The surface covered by the binder ran across the strands of a bacterial toxin and onto the neighbouring helices and loops, mixing aromatic and aliphatic side chains with charged ones. The binder, a 66-residue miniprotein, lay against it with a short strand, two helices and a long tail.

Target sequence: MAFYWNEDKNKQLKNQRAISFERIVVAIEEGHLIDVFENPNKEKYQNQLIMIVDIDGYAVCVPCVKEDNGDYFLKTLFPSRKYTKVYDLGGNK

Starting binder: MSENYRKVELSEETARMLERIAKNGSGKVPKEKRELAKELIKRDAAKFEKAMENYFSADDLIDFDD

Predicted starting complex, target first:
């Protein structure tokens, strides 16, 4: 059971948002996975999930796909002030 | 362009935690806040769909906060 991702996308995220998929993995391993939701359009996107991860007090949304083999393909990530506020995390400035 | 994937194995502890949270929620967050987040995800559904479809190297970062 593994996380995997496209490394070119990972480099783009590091350059643009200073957050890598490796950082997400570490945060999850440290117990900072807050929640997991299914994509609301289950008819088109049955295996698509959105992980909510606490990164330094900010909520980061991580859209991903759970593969049939049990691996998770991480597609992208979005830090969000509104999800940070909903979860009352400490970094909402 | 190249197919450059990275893979990281999960510990058994992390795998169990992920499965537990996916099924039951984390328990760290009041159900009221979970429901608010679920509602926000419904409102953001088109943005998530776009991000899921356009995640390759030309993807723009989507601002969910407007």
């Amino acid at each position: 059971m593994a996380f995997y991702w496209n490394e070119d996308k990972n480099k783009q995220l590091k350059n643009q948002r200073a957050i890598s998929f490796e950082r997400i993995v570490v945060a999850i391993e440290e117990g900072h996975l807050i929640d997991v939701f299914e994509n609301p359009n289950k008819e088109k996107y049955q295996n698509q999930l959105i992980m909510i991860v606490d990164i330094d007090g900010y909520a980061v949304c991580v859209p991903c796909v759970k593969e049939d083999n049990g691996d998770y393909f991480l597609k992208t990530l979005f830090p969000s002030r509104k999800y940070t506020k909903v979860y009352d995390l400490g970094g909402n400035k | 362009m190249s197919e450059n994937y990275r893979k990281v194995e999960l510990s058994e502890e992390t795998a169990r935690m992920l499965e537990r949270i996916a099924k039951n929620g984390s328990g760290k967050v009041p159900k009221e806040k979970r429901e608010l987040a679920k509602e926000l995800i419904k409102r953001d559904a088109a943005k998530f769909e776009k991000a899921m479809e356009n995640y390759f190297s030309a993807d723009d970062l989507i601002d969910f906060d407007d």

All structures and effects on binding described here were computed, and none was measured at the bench. Throughout, edited residues belong to the binder, and the residues they touched belong to the target.

## Mutant 1

The starting binder was changed by Gly25Leu, Leu40Glu, Ala51Val and Phe64Asp. Gly25 had grazed Asp35, Leu40 had rested on Lys82, Tyr83 and Val86, and Ala51 and Phe64 had met Phe78. What followed for predicted binding was no net effect, and the edits were dropped.

Glu40 formed a salt bridge with Lys82, Val51 shifted to Pro63 and Thr76, and Leu25 and Asp64 made little contact. The new charge pair may have offset lost nonpolar packing.

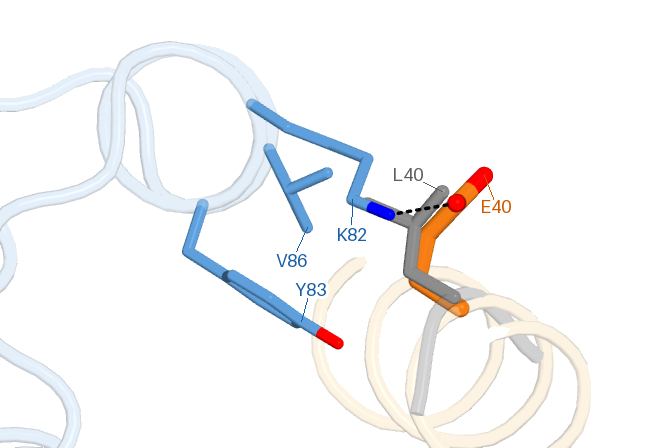
Leu40Glu beside target Lys82, Tyr83 and Val86, with the old side chain gray, the new one orange and target residues blue. Each close-up shows one of several predicted models, with close polar atoms joined by dashes; the text follows the consensus of the predictions, so the two can differ.

## Mutant 2

The edits were Tyr5Phe, Leu10Ile, Leu18Ile and Glu49Gln. Tyr5 had touched Trp5, Asn6 and Phe73; Leu10, the target's first three residues; Leu18, Phe3, Leu33 and Tyr72; and Glu49, Tyr45. The predicted binding outcome, against the starting design, was a gain, and all four were carried forward.

Those contacts persisted, while Phe5 added Tyr4, Ile18 added Ile28, and Gln49 hydrogen-bonded to Asn39. Small changes in shape and polarity probably refined the fit, though no one edit could be credited.

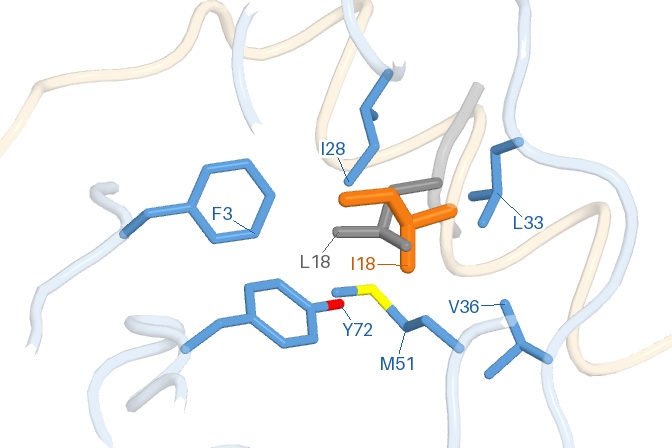
Leu18Ile among target Phe3, Ile28, Leu33 and Tyr72.

## Mutant 3

Ile18Leu, Glu19Trp, Asp44Leu and Asp66Trp came together. Ile18 had occupied the patch around Phe3, Glu19 had paired with Lys66, Asp44 had bonded to Lys82 and Tyr83, and Asp66 had brushed Lys82. The edits made a looser predicted binder than the best design so far and were discarded.

Trp19 lay against Lys66 and Trp66 made a backbone hydrogen bond with Arg81, but Leu18 lost Ile28 and Leu44 scarcely reached Tyr83. Removing the acidic partners of target lysines was a plausible cost.

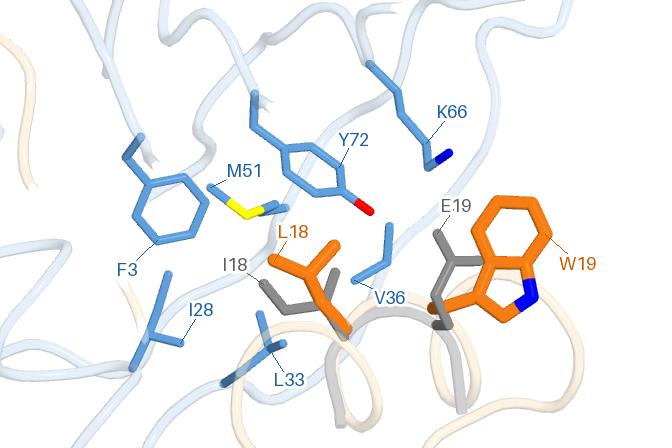
Ile18Leu and Glu19Trp near target Phe3, Ile28, Leu33 and Lys66.

## Mutant 4

The binder was next modified through Lys38Tyr, Ala45Met, Met52Phe and Phe64Leu. Lys38 had touched Phe37; Ala45, Pro40; Met52, Gln48, Pro63, Cys64 and Lys75; and Phe64, Phe78 and Tyr83. Computed affinity rose, and this became the best design so far.

Each position kept those partners and found more: Tyr38 reached Pro40, Met45 reached Asn39, Phe52 added Ile50 and Val65, and Leu64 added Cys61 and Ser80. Together they probably covered this largely nonpolar face more fully.

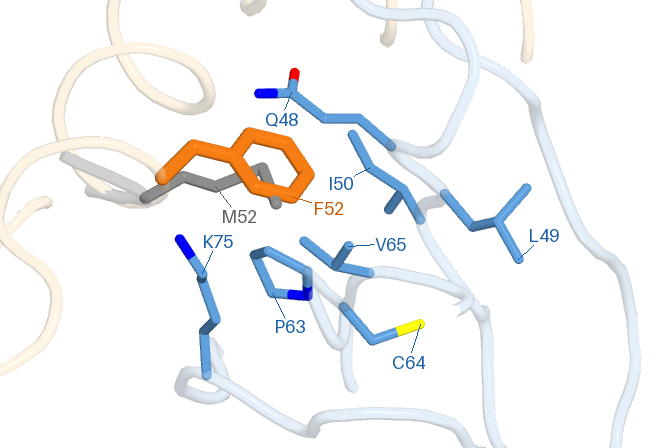
Met52Phe among target Gln48, Ile50, Pro63, Val65 and Lys75.

## Mutant 5

This mutant carried Lys7Ile, Ala22Tyr, Tyr38Asn and Ile41Trp. Lys7 had paired with Asp71, Ala22 had touched Val36, Tyr38 had covered Phe37 and Pro40, and Ile41 had met Phe37, Ile50 and Tyr83. Where these edits were made, modelled affinity slipped, so none was kept.

Tyr22 and Trp41 both found extra partners, including Glu38, but Ile7 gave up the salt bridge and Asn38 lost Pro40. The added bulk apparently did not repay those losses.

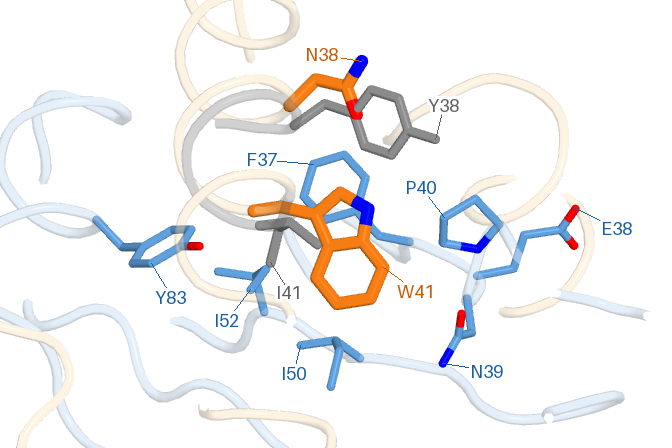
Ile41Trp and Tyr38Asn near target Phe37, Pro40, Ile50 and Tyr83.

## Mutant 6

The binder was changed by Thr14Met, Lys28His, Arg34Lys and Phe52Asn. Thr14 had grazed Ile28 and Glu29, Lys28 had bonded to the Gly31 backbone, Arg34 had paired with Asp35, and Phe52 had covered the patch around Pro63. What followed was a predicted impairment, and the mutant was set aside.

Met14 gained Phe3 and Lys34 kept the salt bridge, but His28 lost its hold. Asn52 hydrogen-bonded to Gln48 without replacing the ring's extensive packing, perhaps the costliest change.

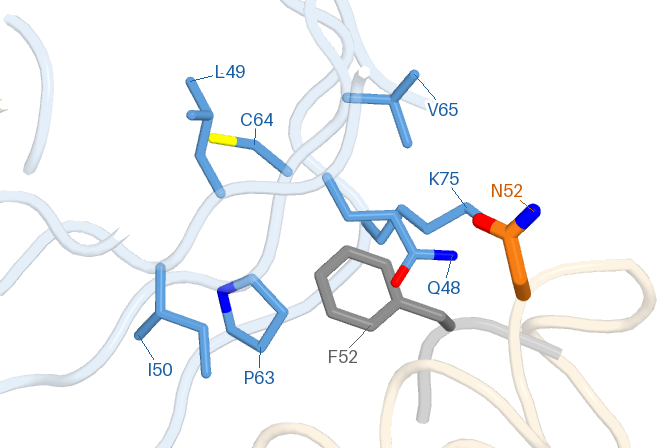
Phe52Asn among target Gln48, Ile50, Pro63 and Lys75.

## Mutant 7

Lys28Leu alone replaced the lysine that had bonded to the Gly31 backbone. Compared with the best design so far, the computed binding outcome was a wash, and lysine stayed.

Leu28 leaned on His32 instead, suggesting that the hydrogen bond was dispensable or that packing compensated for it.

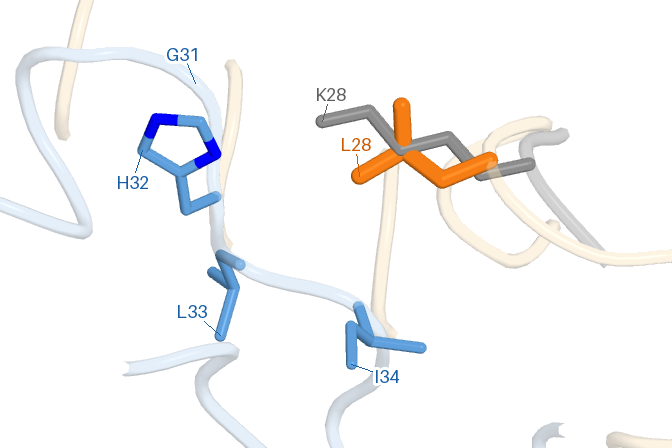
Lys28Leu beside target Gly31 and His32.

## Mutant 8

The edits were Phe5Arg, Ala15Leu, Lys33Asn and Ile62Trp. Phe5 had nestled against Trp5, Asn6 and Phe73, Ala15 had touched target Met1, Lys33 had paired with Asp88, and Ile62 had met Phe78. The result was expected to bind more loosely and was not retained.

Leu15 gained Tyr72, but Arg5 touched only Tyr4, Asn33 traded its salt bridge for a bond to the Val86 backbone, and Trp62 made only glancing contact. Lost packing against target aromatic rings probably contributed.

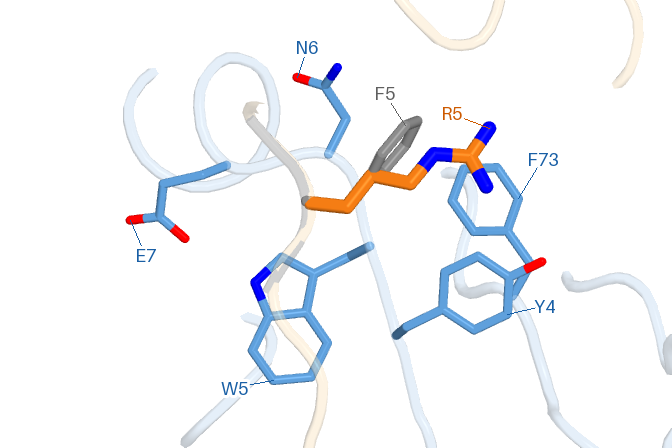
Phe5Arg near target Tyr4, Trp5, Asn6 and Phe73.

## Mutant 9

The binder was modified through Ser26Trp, Ala37Leu, Leu40Ile and Tyr55Gln. Ser26 had bonded to the Ile34 backbone, Ala37 had touched Phe37 and Tyr87, Leu40 had lain along the helix bearing Tyr83, and Tyr55 had met Asn6, Lys9, Phe73 and Lys75. Predicted affinity fell, and the edits were dropped.

Trp26 and Gln55 largely disengaged, Leu37 exchanged Phe37 for Val86, and Ile40 lost Val86 and its backbone bond to Tyr83. Several separate losses may have added up.

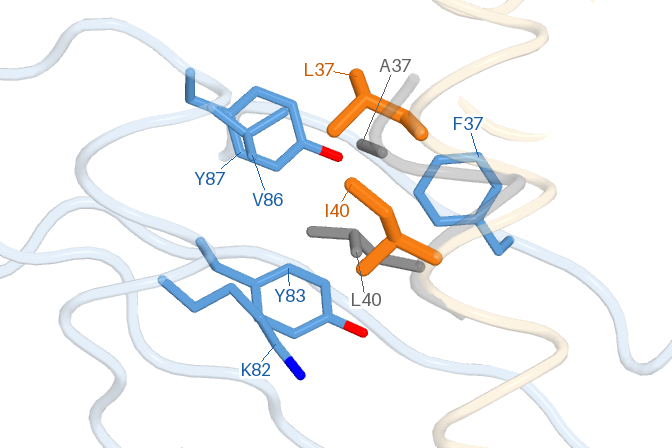
Ala37Leu and Leu40Ile near target Phe37, Tyr83, Val86 and Tyr87.

## Mutant 10

Ile10Gly, Tyr38Phe, Ile41Val and Ser57Asn were combined. Ile10 had touched the target's first three residues and Tyr72, Tyr38 and Ile41 had shared Phe37, and Ser57 had lacked a regular partner. With these edits, modelled affinity was preserved, and the best design so far stood.

Gly10 kept only its backbone bond, Val41 lost Ile50, Phe38 matched the tyrosine's contacts, and Asn57 stayed free. The contacts did not explain why so much packing could be spared.

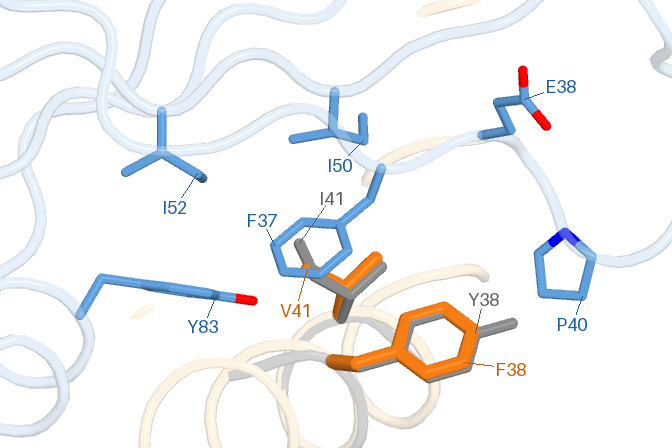
Ile41Val and Tyr38Phe near target Phe37, Pro40, Ile50 and Tyr83.

## Mutant 11

The binder was changed by Met17Arg, Pro30Ser, Ala46Pro and Phe56Asp. Met17 had touched Ile28, and Phe56 had covered Asn6, Asp8 and Lys9, while the other two had no lasting contacts. No net effect on binding was predicted, and nothing was carried forward.

Arg17 bonded to the Ile28 backbone, and the backbone of Asp56 bonded to Lys9. Hydrogen bonds may have substituted for packing.

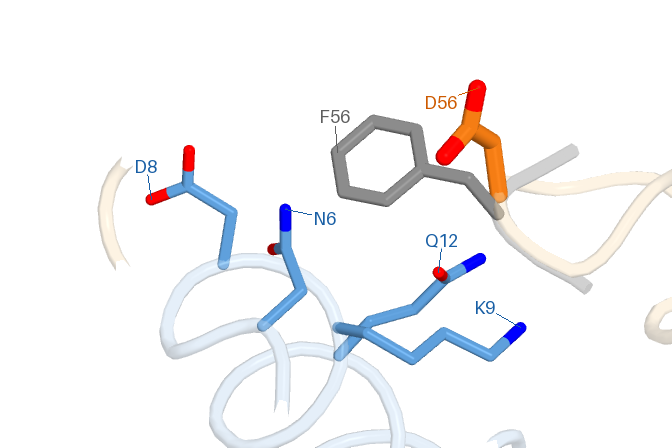
Phe56Asp beside target Asn6, Asp8 and Lys9.

## Mutant 12

Glu9Lys reversed the charge of a strand residue that had only skimmed target Met1, Ala2 and Glu29. Against the best design so far, the predicted outcome was a wash, and glutamate remained.

Lys9 skimmed the same residues, probably too lightly for charge to matter.

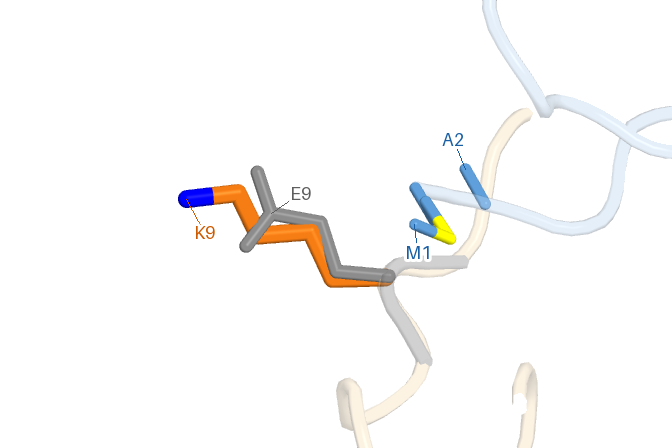
Glu9Lys near target Met1 and Ala2.

## Mutant 13

Val8Tyr enlarged a strand residue that had touched Trp5 and paired backbones with Phe3. It made the binder neither tighter nor looser in the prediction and was not adopted.

Tyr8 kept both interactions, reached Val25 and hydrogen-bonded to Glu29. That bond may merely have replaced bonds to water.

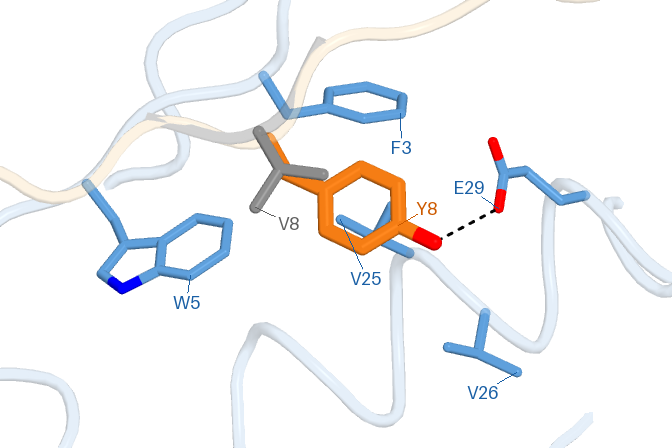
Val8Tyr among target Phe3, Trp5, Val25 and Glu29.

## Mutant 14

Through Met1Gly the binder lost its first side chain, which had made no stable contact with the target. Computed affinity rose, and the edit joined the best design so far.

Gly1 was equally detached, so the contacts offered no explanation.

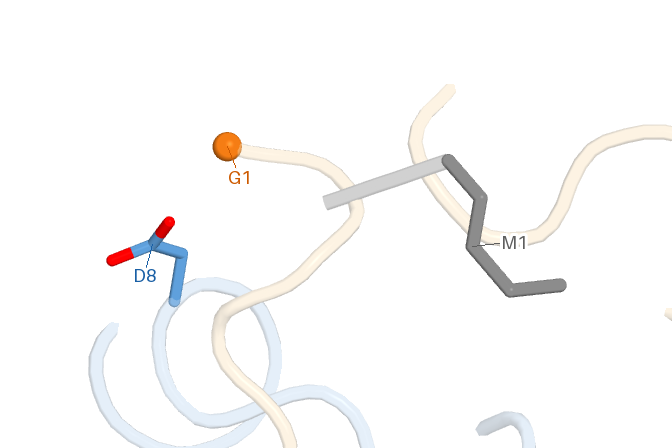
Met1Gly with target Asp8, the old binder laid onto the new pose.

## Mutant 15

Arg6Lys altered a residue that had lain against Trp5, paired backbones with it and formed a salt bridge with Glu22. Where this edit was made, predicted affinity was preserved, and arginine stayed.

Lys6 lost Glu22 and touched Glu7 while keeping its hold on Trp5, which suggested that this salt bridge was not essential.

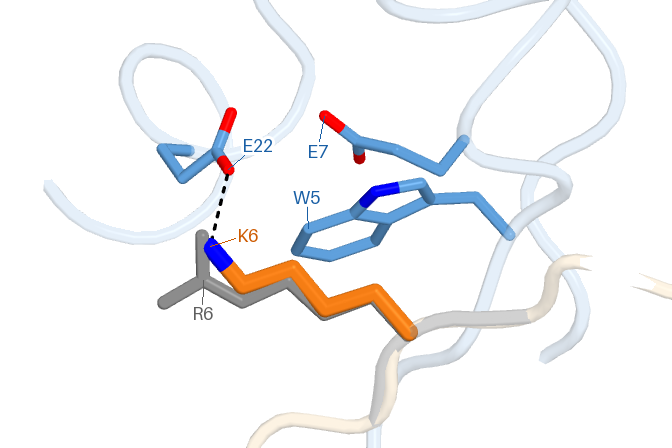
Arg6Lys beside target Trp5, Glu7 and Glu22.

## Mutant 16

The binder was changed by Val8Ile, Leu40Trp, Asp44Ile and Phe56Gln. Val8 had engaged Phe3 and Trp5, Leu40 and Asp44 had both held Lys82 and Tyr83, and Phe56 had covered Asn6, Asp8 and Lys9. What followed was a large predicted impairment, and the mutant was rejected.

Ile8 behaved like valine, but Gln56 disengaged and Trp40 lost Val86 and the backbone bond to Tyr83. Ile44 touched Ile50, abandoning both the salt bridge and the hydrogen bond. As in mutant 3, disruption around target Lys82 and Tyr83 was a likely cause, though it was not isolated.

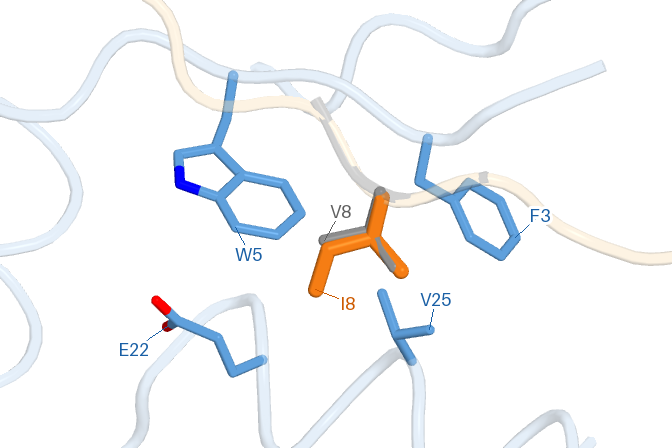
Val8Ile near target Phe3, Trp5, Glu22 and Val25.

## Mutant 17

Phe48Leu removed a ring that had rested on Ile50, Cys61, Pro63 and Phe78. The computed binding outcome, relative to the best design so far, was a wash, and phenylalanine was retained.

Leu48 still met Ile50 and Phe78, so a smaller nonpolar side chain apparently sufficed.

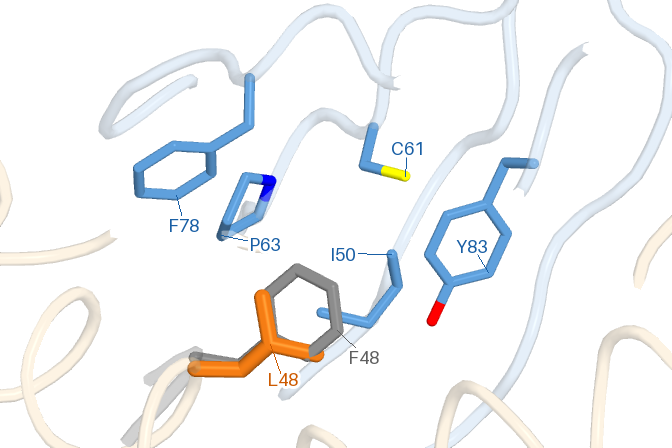
Phe48Leu among target Ile50, Cys61, Pro63 and Phe78.

## The resulting design

The overall best was mutant 14, which combined Met1Gly with the edits of mutants 2 and 4. It was predicted to bind far better than the start, and its interface was modelled with confidence.

Final binder: GSENFRKVEISEETARMIERIAKNGSGKVPKEKRELAYELIKRDMAKFQKAFENYFSADDLIDLDD

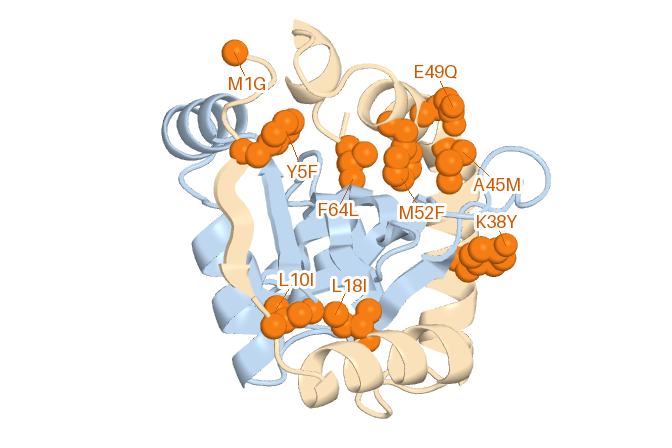
The final complex, with the target pale blue, the binder pale orange and side chains that differ from the start as orange spheres.

The predictions favored a binder whose strand paired with the backbone of target Phe3 and Trp5, supported by an aromatic ring at binder position 5 and a branched nonpolar residue at 18. Along the second helix they favored an aromatic at 38, aliphatic residues at 41 and 45, phenylalanine or leucine at 48, and phenylalanine at 52, covering target Phe37, Pro40, Ile50 and Pro63. The best design also kept Leu40 and Asp44 against target Lys82 and Tyr83, and held its tail down with Tyr55 and Leu64.

Most of these preferences were inferred from grouped edits. With that caution, the predictions argued against polar replacements for the rings at binder positions 5, 52 and 55, against a hydrophobic residue in place of Asp44, and against adding bulk at the expense of established contacts.